# Reading a mixed-charge SH3 surface, one antibody replacement at a time

This site is awkward because its charges alternate. The target, an SH3 domain-containing protein from a candidate division Zixibacteria bacterium, presents acids (D68, E86, E95) and bases (K25, R21, R64, R101) close together, with aromatic rings (Y55, Y69, W93) between them. A side chain that suits one target residue can easily offend its neighbor.

The binder is an antibody Fv, with its heavy chain marked H: and its light chain L:. Residues are counted sequentially along each chain as shown, not by an antibody numbering scheme. Everything here is computed: a structure prediction model supplies the poses, and its interface score, not a lab assay, decides how each mutant fares. Whether any of these designs really binds is unknown.

Target sequence: MKKAKVAKSYKSAYPDPLILRSGQKLRTEEKESEWPGWTWCVDDDGRAGWVPSSYLQITENTARAITDYNANELTVDIGDELQLLEEESGWYWCENSNGERGWVPAECISDID

Starting design: VH: QVQLLESGAVLARPGTSVKISCKASGFTSILDNDHWVKQRPGQGLEWIGGNNPFFGKIMYDPKFQGRVTITADTSTSTVFMELSSLRSEDTAVYYCARSVGLPSAYWGQGTLVTVSS VL: DIQMTQSPSSLSASVGDRVTITCKASQDIDDLVSWYQQKPEKAPKSLIYYADDLADGVPSRFSGSGSGTDYTLTISSLQPEDFATYYCLQNYNDQYTFGGGTKVEIK

This is the structural model for those sequences.
């Protein structure tokens, strides 16, 4: 596992994150983003969030999750220490010192072991 | 290509512990769900517990809570299940599995644990 | 916890028969159910995922259906190689539950 420090603060944009089960069906929608490789998805309850396109089997305006997924983002401050668990399309899935997990933009991360 | 290899059969005494390993090879992501499943001779499948890396939490069926510990070593792509305080009803085949519920679910070959009375 | 009640526990049928196996969940599980085939001394093999999607390499005589709490596995024309035990599984939450299994014997 790689460790890193936060070099730029980030505040979570989605306090009520999209949670997916593998096999779950979703609607996809066009939504402008700075981040290629992510698809905007909406579940049957209207909850929405960004999902890595590689985690989806996409057909036209629908998708099926091919893994469980949590769209949660971590709010981080400069100097925070993170464990990097996975990298996907410009973001890291991280764990902080409190054991909380969430996505953090790679641009906020430095000193990667 | 993709494979789950479990450790070998175990003969154990009541009251002792057993630790079974499950080594994964050929997988491209470490974020796959891991599961352990018990099957007593002539009986059905019972889910023991699993690790979901997106939730940072290992979950256990209440029947096994307190006696089972699931751990992982991501550097070797190996998942472990330790079952303590063994009793005769723990005699079973134990499967590790990945991505259960998906079209590409993978299962280990099963590990026979025999608890001699 | 979500309970999966599978029936029947066993059945005998002839080659060519249509076989139906059911699972009832204790709550709505939003089609998050899969079906497995297990032959003696073998690991389970995936048949159906997400209630009605056929797993790769599974013959088209197998199908899944249902919604809400009630789900069905159907074998449209039973073949000799279909002698096995069948299980449903719910993956709606983090605490997965298998049905009790259905042993299918060929007459």
């Amino acid at each position: 596992m790689k460790k890193a420090k936060v070099a730029k603060s980030y505040k979570s944009a989605y306090p009520d994150p999209l949670i997916l089960r593998s096999g779950q069906k979703l609607r996809t929608e066009e939504k402008e983003s700075e981040w290629p490789g992510w698809t905007w998805c909406v579940d049957d309850d209207g909850r929405a969030g960004w999902v890595p396109s590689s985690y989806l089997q996409i057909t036209e305006n629908t998708a099926r999750a091919i893994t469980d997924y949590n769209a949660n983002e971590l709010t981080v401050d400069i100097g925070d220490e993170l464990q990097l668990l996975e990298e996907e399309s410009g973001w890291y899935w991280c764990e902080n010192s409190n054991g909380e997990r969430g996505w953090v933009p790679a641009e906020c991360i430095s000193d990667i072991d | 290509q993709v494979q789950l290899l479990e450790s070998g059969a175990v003969l154990a005494r009541p009251g002792t512990s057993v630790k079974i390993s499950c080594k994964a090879s050929g997988f491209t992501s470490i974020l796959d769900n891991d599961h352990w499943v018990k099957q007593r001779p002539g009986q059905g499948l019972e889910w023991i517990g699993g690790n979901n890396p997106f939730f940072g939490k290992i979950m256990y069926d209440p029947k096994f809570q307190g006696r089972v510990t699931i751990t992982a070593d991501t550097s070797t792509s190996t998942v472990f299940m330790e079952l303590s305080s063994l009793r005769s009803e723990d005699t079973a085949v134990y499967y590790c599995a990945r991505s259960v519920g998906l079209p590409s679910a993978y299962w280990g070959q099963g590990t026979l644990v025999t608890v001699s009375s | 916890d979500i309970q999966m009640t599978q029936s029947p526990s066993s059945l005998s049928a002839s080659v060519g028969d249509r076989v139906t196996i059911t699972c009832k969940a204790s709550q709505d599980i939003d089609d998050l159910v899969s079906w497995y085939q297990q032959k003696p001394e073998k690991a389970p093999k995936s048949l159906i995922y997400y209630a009605d999607d056929l797993a790769d390499g599974v013959p088209s005589r197998f199908s899944g259906s249902g919604s809400g709490t009630d789900y069905t596995l159907t074998i449209s024309s039973l073949q000799p190689e279909d002698f096995a035990t069948y299980y449903c599984l719910q993956n709606y939450n983090d605490q997965y539950t298998f049905g009790g299994g259905t042993k299918v014997e060929i007459k």

The starting design is the first incumbent. Each mutant is compared with the incumbent of the moment, and takes its place only if predicted to be better.

## CDR-H1 and the acid at D68

The first mutant carries H:N33→D and H:K57→Y. In the incumbent, H:N33 in CDR-H1 hydrogen-bonds to the target's D68, while H:K57 in CDR-H2 has no lasting contact. According to the prediction, this double mutant binds the target worse than the incumbent, which stays. The model doesn't settle on a trustworthy pose, so there are no new contacts to read. One plausible problem is that D33 would put a negative charge beside D68, but the two replacements come together and the fault can't be assigned.

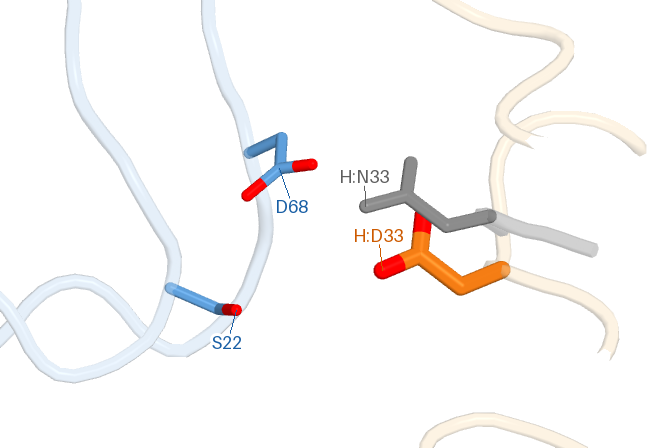
Close-up of H:N33→D with the target's S22 and D68; here and in later close-ups the old side chain is gray, the new one orange and the target's residues blue. In every panel, a dashed line is a polar contact in that particular model; only those that persist from model to model count as bonds in the text.

The next mutant pairs H:N33→D with H:L31→G. H:L31, also in CDR-H1, packs against the target's E86, and H:N33 still has its hydrogen bond to D68. Carrying both replacements, the binder is predicted to form a weaker interaction than the incumbent does, so the incumbent remains. Again the pose is too uncertain to interpret. Glycine has no side chain to pack with, and the acid-near-acid concern at D68 applies here too; either or both could contribute.

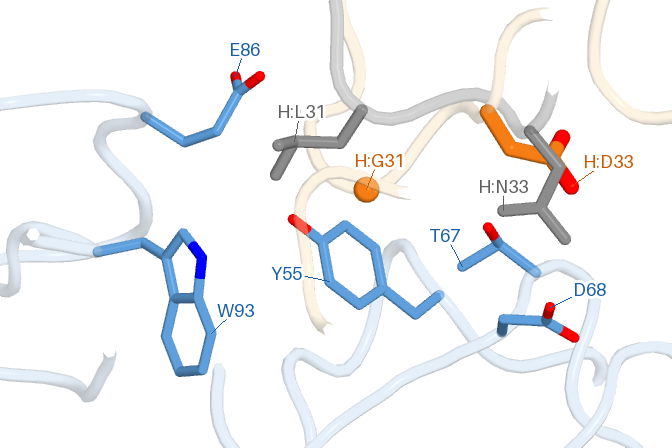
Close-up of H:L31→G and H:N33→D with the target's Y55, T67, D68, E86 and W93.

## The CDR-H2 tip, from R21 to R101

H:F55→L trims an aromatic ring to a smaller aliphatic side chain. H:F55 sits in CDR-H2 and packs on the target's I19, R21 and N70. This mutant is predicted to roughly match the incumbent, which therefore stays. L55 only grazes N70, and two contacts disappear elsewhere: the H:P53 backbone hydrogen bond to W93 and the packing of L:L32 on R21. The contacts alone don't explain why so much loss costs so little.

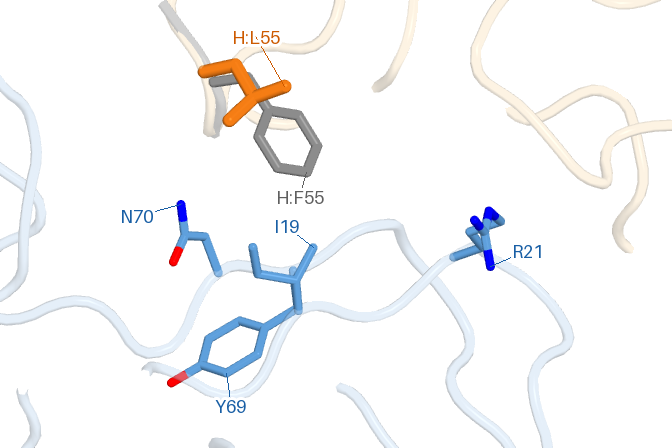
Close-up of H:F55→L with the target's I19, R21, Y69 and N70.

One position along, H:G56→E puts an acid where there was no side chain. H:G56 makes only marginal contact with the target's R101. The mutant is predicted to outperform the incumbent, and it becomes the new one. E56 forms a salt bridge with R101 and packs against it, despite lying near the like-charged E95. Opposite charges meeting at R101 are the likely reason. The surroundings shift as well: H:S29 gains a hydrogen bond to E86 and H:F55 now packs on D68 and Y69, while H:L31 loses E86 and H:F54 loses Y55.

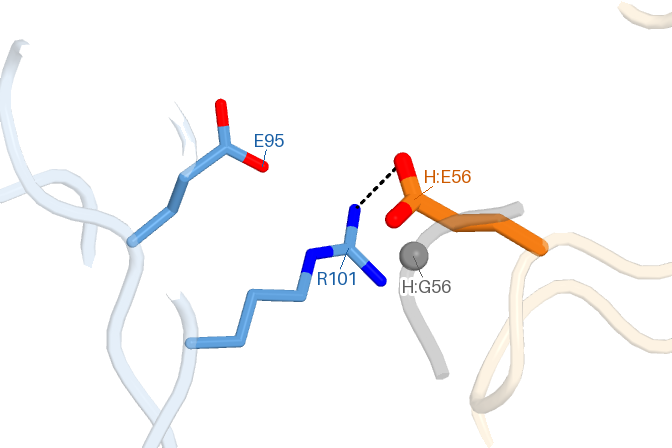
Close-up of H:G56→E with the target's E95 and R101.

## CDR-H1 against L85 and E86

H:I30→Y swaps an aliphatic side chain for a larger aromatic one with a hydroxyl. In the new incumbent, H:I30 packs on the target's L85 and E86. According to the prediction, the tyrosine mutant binds worse, and the incumbent is kept. Y30 is left with a backbone hydrogen bond to E86, a contact that doesn't depend on its side chain. H:L31 regains E86 and L:N91 hydrogen-bonds to the backbone of S22, but H:F55 loses Y69. The lost greasy packing on L85 probably matters.

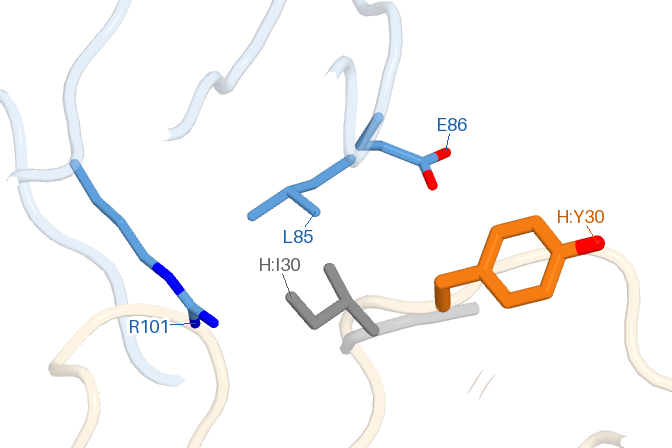
Close-up of H:I30→Y with the target's L85, E86 and R101.

## Back to H:F55, beside D68, Y69 and N70

H:F55→V tests a much smaller side chain at a position that has gained neighbors: H:F55 now packs on the target's I19, D68, Y69 and N70. Shown here is a binder predicted to underperform the incumbent, which stays in place. V55 keeps no lasting contact, most likely because valine is too small to fill the space. New contacts from H:N52 to D68 and from the H:F54 backbone to N70 don't appear to compensate.

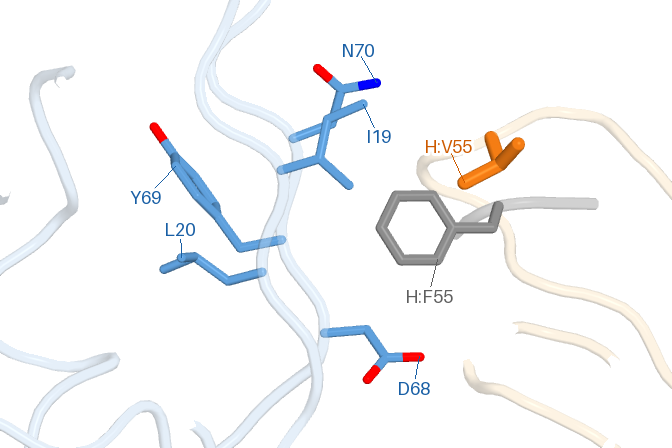
Close-up of H:F55→V with the target's I19, L20, D68, Y69 and N70.

H:F55→H keeps a ring at the same position but makes it smaller and more polar. The residue being replaced has the same four partners: I19, D68, Y69 and N70. With histidine, the predicted interaction is weaker than the incumbent's, and the incumbent holds. H55 packs on N70 alone. H:L31 picks up E86 and W93, and H:L102 reaches I66, yet the prediction still falls. Histidine's polarity is probably a poor replacement for phenylalanine's broad hydrophobic surface.

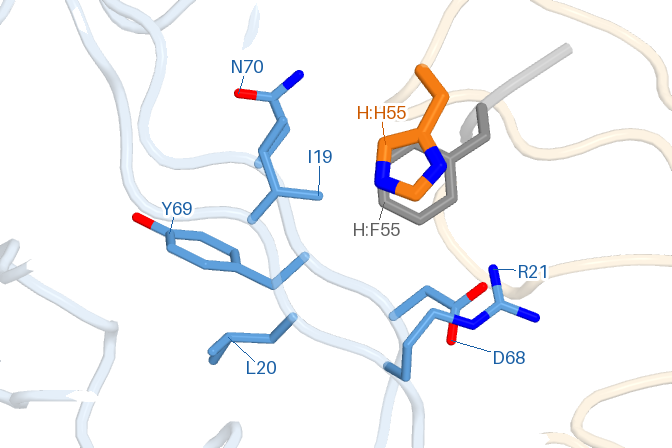
Close-up of H:F55→H with the target's I19, L20, R21, D68, Y69 and N70.

## The light chain, around K25, Q57 and R64

L:D53→E lengthens an acid in CDR-L2 without changing its charge. In the incumbent, L:D53 makes only glancing contact with the target's Q57. This mutant is predicted to bind about as well as the incumbent, so nothing is carried forward. E53 touches Q57 just as lightly, and H:F55 loses its packing on N70. Similar chemistry with a similarly slight contact fits the flat result.

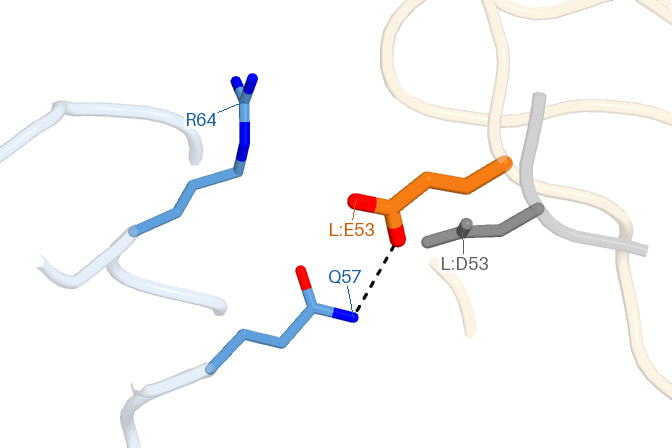
Close-up of L:D53→E with the target's Q57 and R64.

Next come H:F54→L and L:Y50→R in one mutant. H:F54, in CDR-H2, packs on the target's Y69, N70 and W93 and hydrogen-bonds to R101 through its backbone; L:Y50, in CDR-L2, packs on R64. The pair is predicted to perform far worse than the incumbent, which stays. No reliable pose emerges. Leucine gives up an aromatic ring near Y69 and W93, and R50 would bring positive charge toward R64, but this mutant can't separate the two effects.

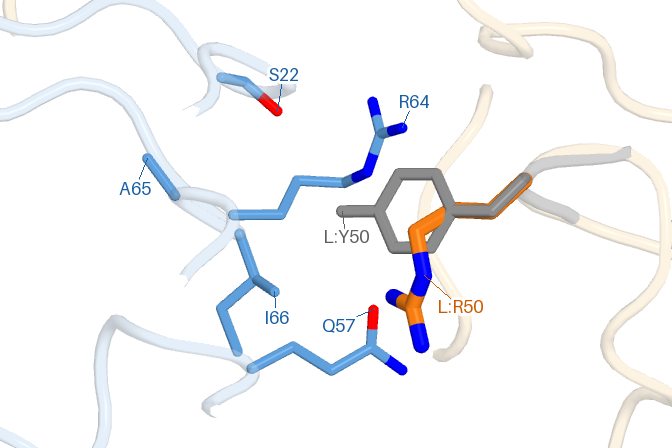
Close-up of L:Y50→R, with the mutant laid onto the incumbent's pose, and the target's S22, Q57, R64, A65 and I66.

Another double mutant combines L:D30→Y with L:Y50→K. L:D30, in CDR-L1, forms a salt bridge with the target's K25 and packs on it, while L:Y50 again packs on R64. According to the prediction, binding is much worse than the incumbent's, and the incumbent survives. The pose can't be trusted here either. Y30 can't supply the negative charge that pairs with K25, and K50 would set like charge near R64. Both are reasonable suspects, and neither is isolated.

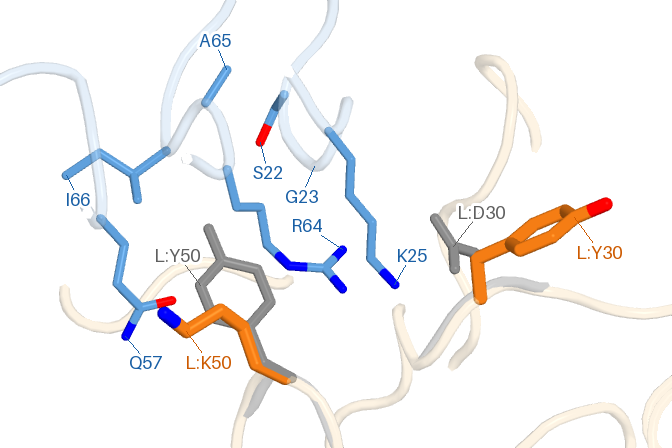
Close-up of L:D30→Y and L:Y50→K, with the mutant laid onto the incumbent's pose, and the target's S22, G23, K25, Q57, R64, A65 and I66.

## CDR-H1 once more

H:I30→P and H:L31→I arrive together. H:I30 packs on the target's L85 and E86, and H:L31 packs on Y55. The mutant is predicted to bind less well than the incumbent, which is retained. P30 just brushes L85 and I31 just brushes E86. H:F54 gains Y55 and H:T74 gains M1, but H:F55 loses Y69 and N70. Weaker packing across the loop is a fair inference; which replacement causes it stays open.

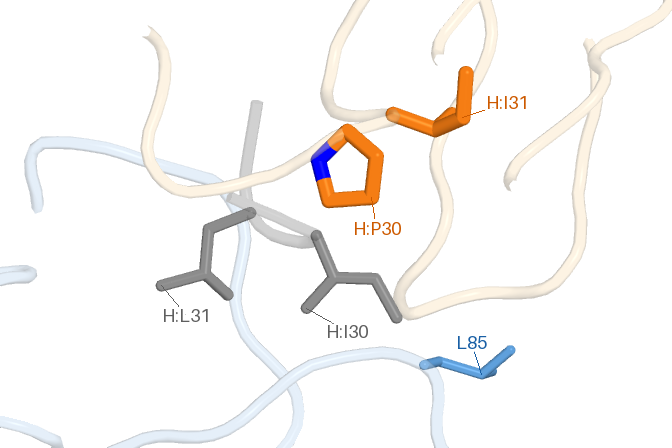
Close-up of H:I30→P and H:L31→I, with the old binder laid onto the new pose, and the target's L85.

H:I30→E puts a charge where the incumbent has isoleucine packed on L85 and E86. With this replacement, the binder is expected to form a weaker interaction than the incumbent, which stays. E30 retains only a backbone hydrogen bond to E86. H:L31 moves from Y55 to E86, and H:E56 loses its salt bridge with R101. An acid is a poor match for greasy L85 and for acidic E86, which probably explains at least part of the drop.

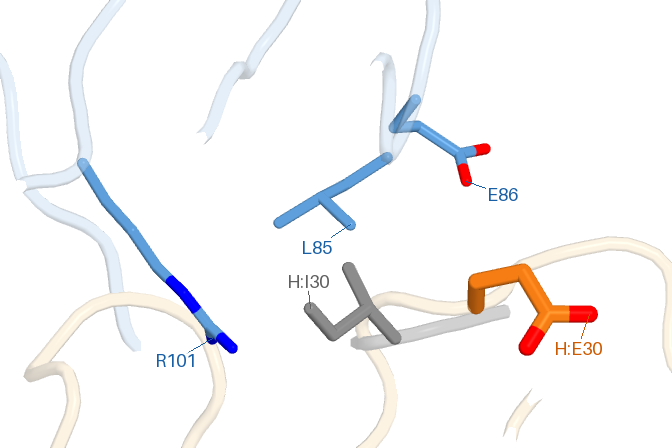
Close-up of H:I30→E with the target's L85, E86 and R101.

## CDR-H2 and CDR-L2 together

This mutant joins H:F55→L to L:D53→N. H:F55 packs on the target's I19, D68, Y69 and N70, and L:D53 barely reaches Q57. Together they are predicted to outperform the incumbent, and the double mutant replaces it. L55 packs on D68 only, but N53 hydrogen-bonds to Q57, and L:Y50 gains a hydrogen bond to the backbone of A65. The new polar contacts may outweigh the lost packing. H:F55→L alone was neutral earlier, but that was before E56 was present, and L:D53→N is never tried alone, so the credit stays shared.

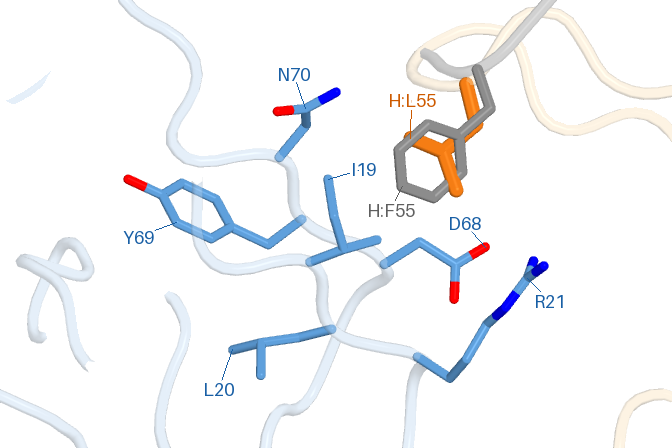
Close-up of H:F55→L with the target's I19, L20, R21, D68, Y69 and N70.

## H:E56 and H:K57, facing R101 and R21

H:E56→F trades the acid for an aromatic ring. H:E56 has its salt bridge with the target's R101, packs on it, and sits near E95. The mutant is predicted to fall far short of the incumbent, which remains. F56 packs on both W93 and R101, so it isn't short of contact. What it lacks is a negative charge for R101, the likeliest cause of the loss. The H:P53 backbone hydrogen bond to R101 also goes.

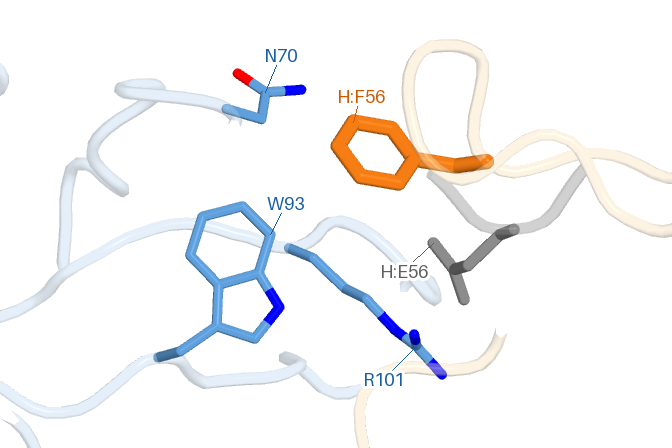
Close-up of H:E56→F, with the old binder laid onto the new pose, and the target's N70, W93 and R101.

H:K57→E reverses the charge next door. H:K57 lies close to the target's R21, base facing base. According to the prediction, this mutant binds the target far better than the incumbent, and it takes over. E57 forms a salt bridge with R21, and H:L55 now packs on R21 too. Turning a repulsion into an attraction is the natural explanation.

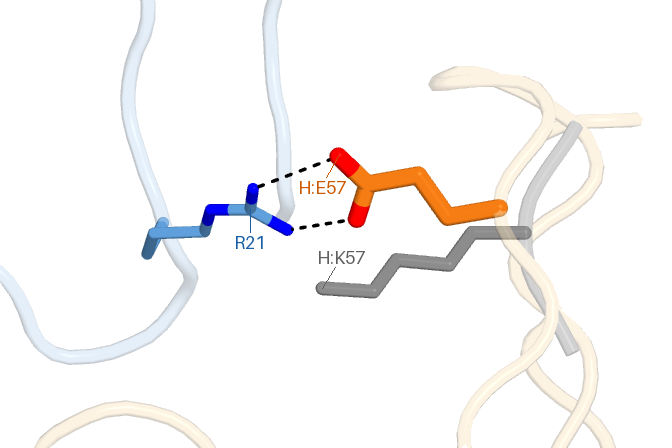
Close-up of H:K57→E with the target's R21.

## The light-chain framework edge and H:F54

L:Y49→K changes a framework residue that only skims the target's Q57. The lysine mutant is predicted to bind about as well as the incumbent, so the incumbent stays. K49 has no steady contact, and L:Y50 loses its hydrogen bond to the backbone of A65. The original contact was slight, which may be why little changes.

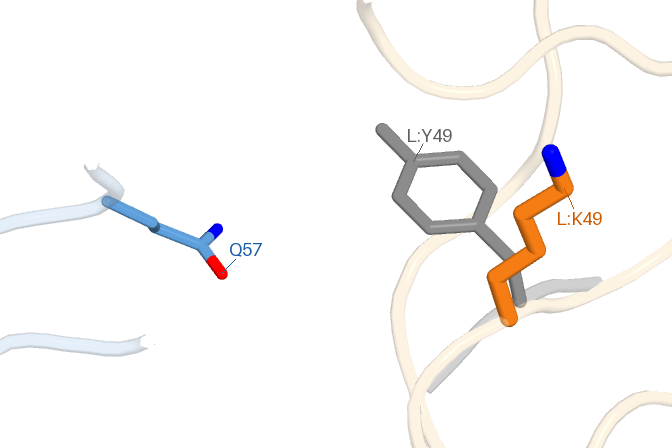
Close-up of L:Y49→K with the target's Q57.

H:F54→R replaces an aromatic ring with a long, positively charged side chain. H:F54 packs on the target's D68, Y69 and W93. Its predicted interaction is about equal to the incumbent's, and the incumbent is kept. R54 forms a salt bridge with E86, hydrogen-bonds to Y55 and T67, and packs on D68. Meanwhile H:S29 and H:I30 lose contacts with E86, and H:L31 loses Y55. New polar contacts seem to offset the lost packing.

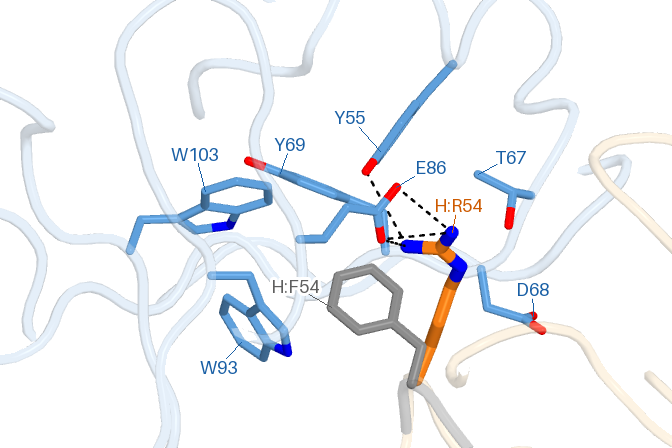
Close-up of H:F54→R with the target's Y55, T67, D68, Y69, E86, W93 and W103.

The overall best is therefore the H:K57→E mutant, which differs from the start by H:F55→L, H:G56→E, H:K57→E and L:D53→N. It is predicted to bind far better than the starting design, with a confident modelled interface.

Final design: VH: QVQLLESGAVLARPGTSVKISCKASGFTSILDNDHWVKQRPGQGLEWIGGNNPFLEEIMYDPKFQGRVTITADTSTSTVFMELSSLRSEDTAVYYCARSVGLPSAYWGQGTLVTVSS VL: DIQMTQSPSSLSASVGDRVTITCKASQDIDDLVSWYQQKPEKAPKSLIYYADNLADGVPSRFSGSGSGTDYTLTISSLQPEDFATYYCLQNYNDQYTFGGGTKVEIK

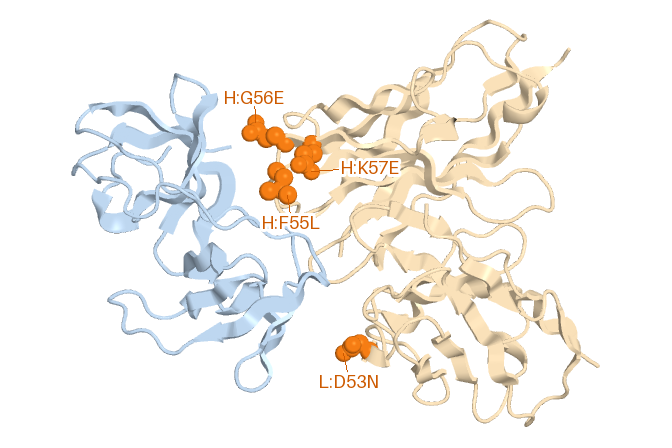
The whole final complex, with the target pale blue, the binder pale orange, and the side chains that differ from the start shown as orange spheres.

## What this target wants from a binder

The predictions favor matching charge residue by residue. The clearest lessons are in CDR-H2: an acid at H:56 to pair with R101, and an acid at H:57 to pair with R21. At H:56, glycine does worse than glutamate and phenylalanine far worse, even though the phenylalanine has plenty to pack on.

At H:30, the predictions favor a greasy side chain against L85. Tyrosine and glutamate both lose there, and proline loses alongside a change at H:31. H:55 accepts leucine, but valine and histidine do worse. H:54 can be phenylalanine or, it seems, arginine; leucine was tried only within a failing pair.

Other advice is more tentative, because the evidence comes from combined replacements. Keeping asparagine at H:33 for D68, an acid at L:30 for K25, and tyrosine at L:50 beside R64 looks prudent, as does avoiding a base at L:50. L:53 and L:49 appear more forgiving, with asparagine at L:53 part of a successful pair. Above all, avoid placing like charge against D68, E86, R21 or R64 unless a stronger, opposite partner is within reach, as R101 is for H:E56 beside E95.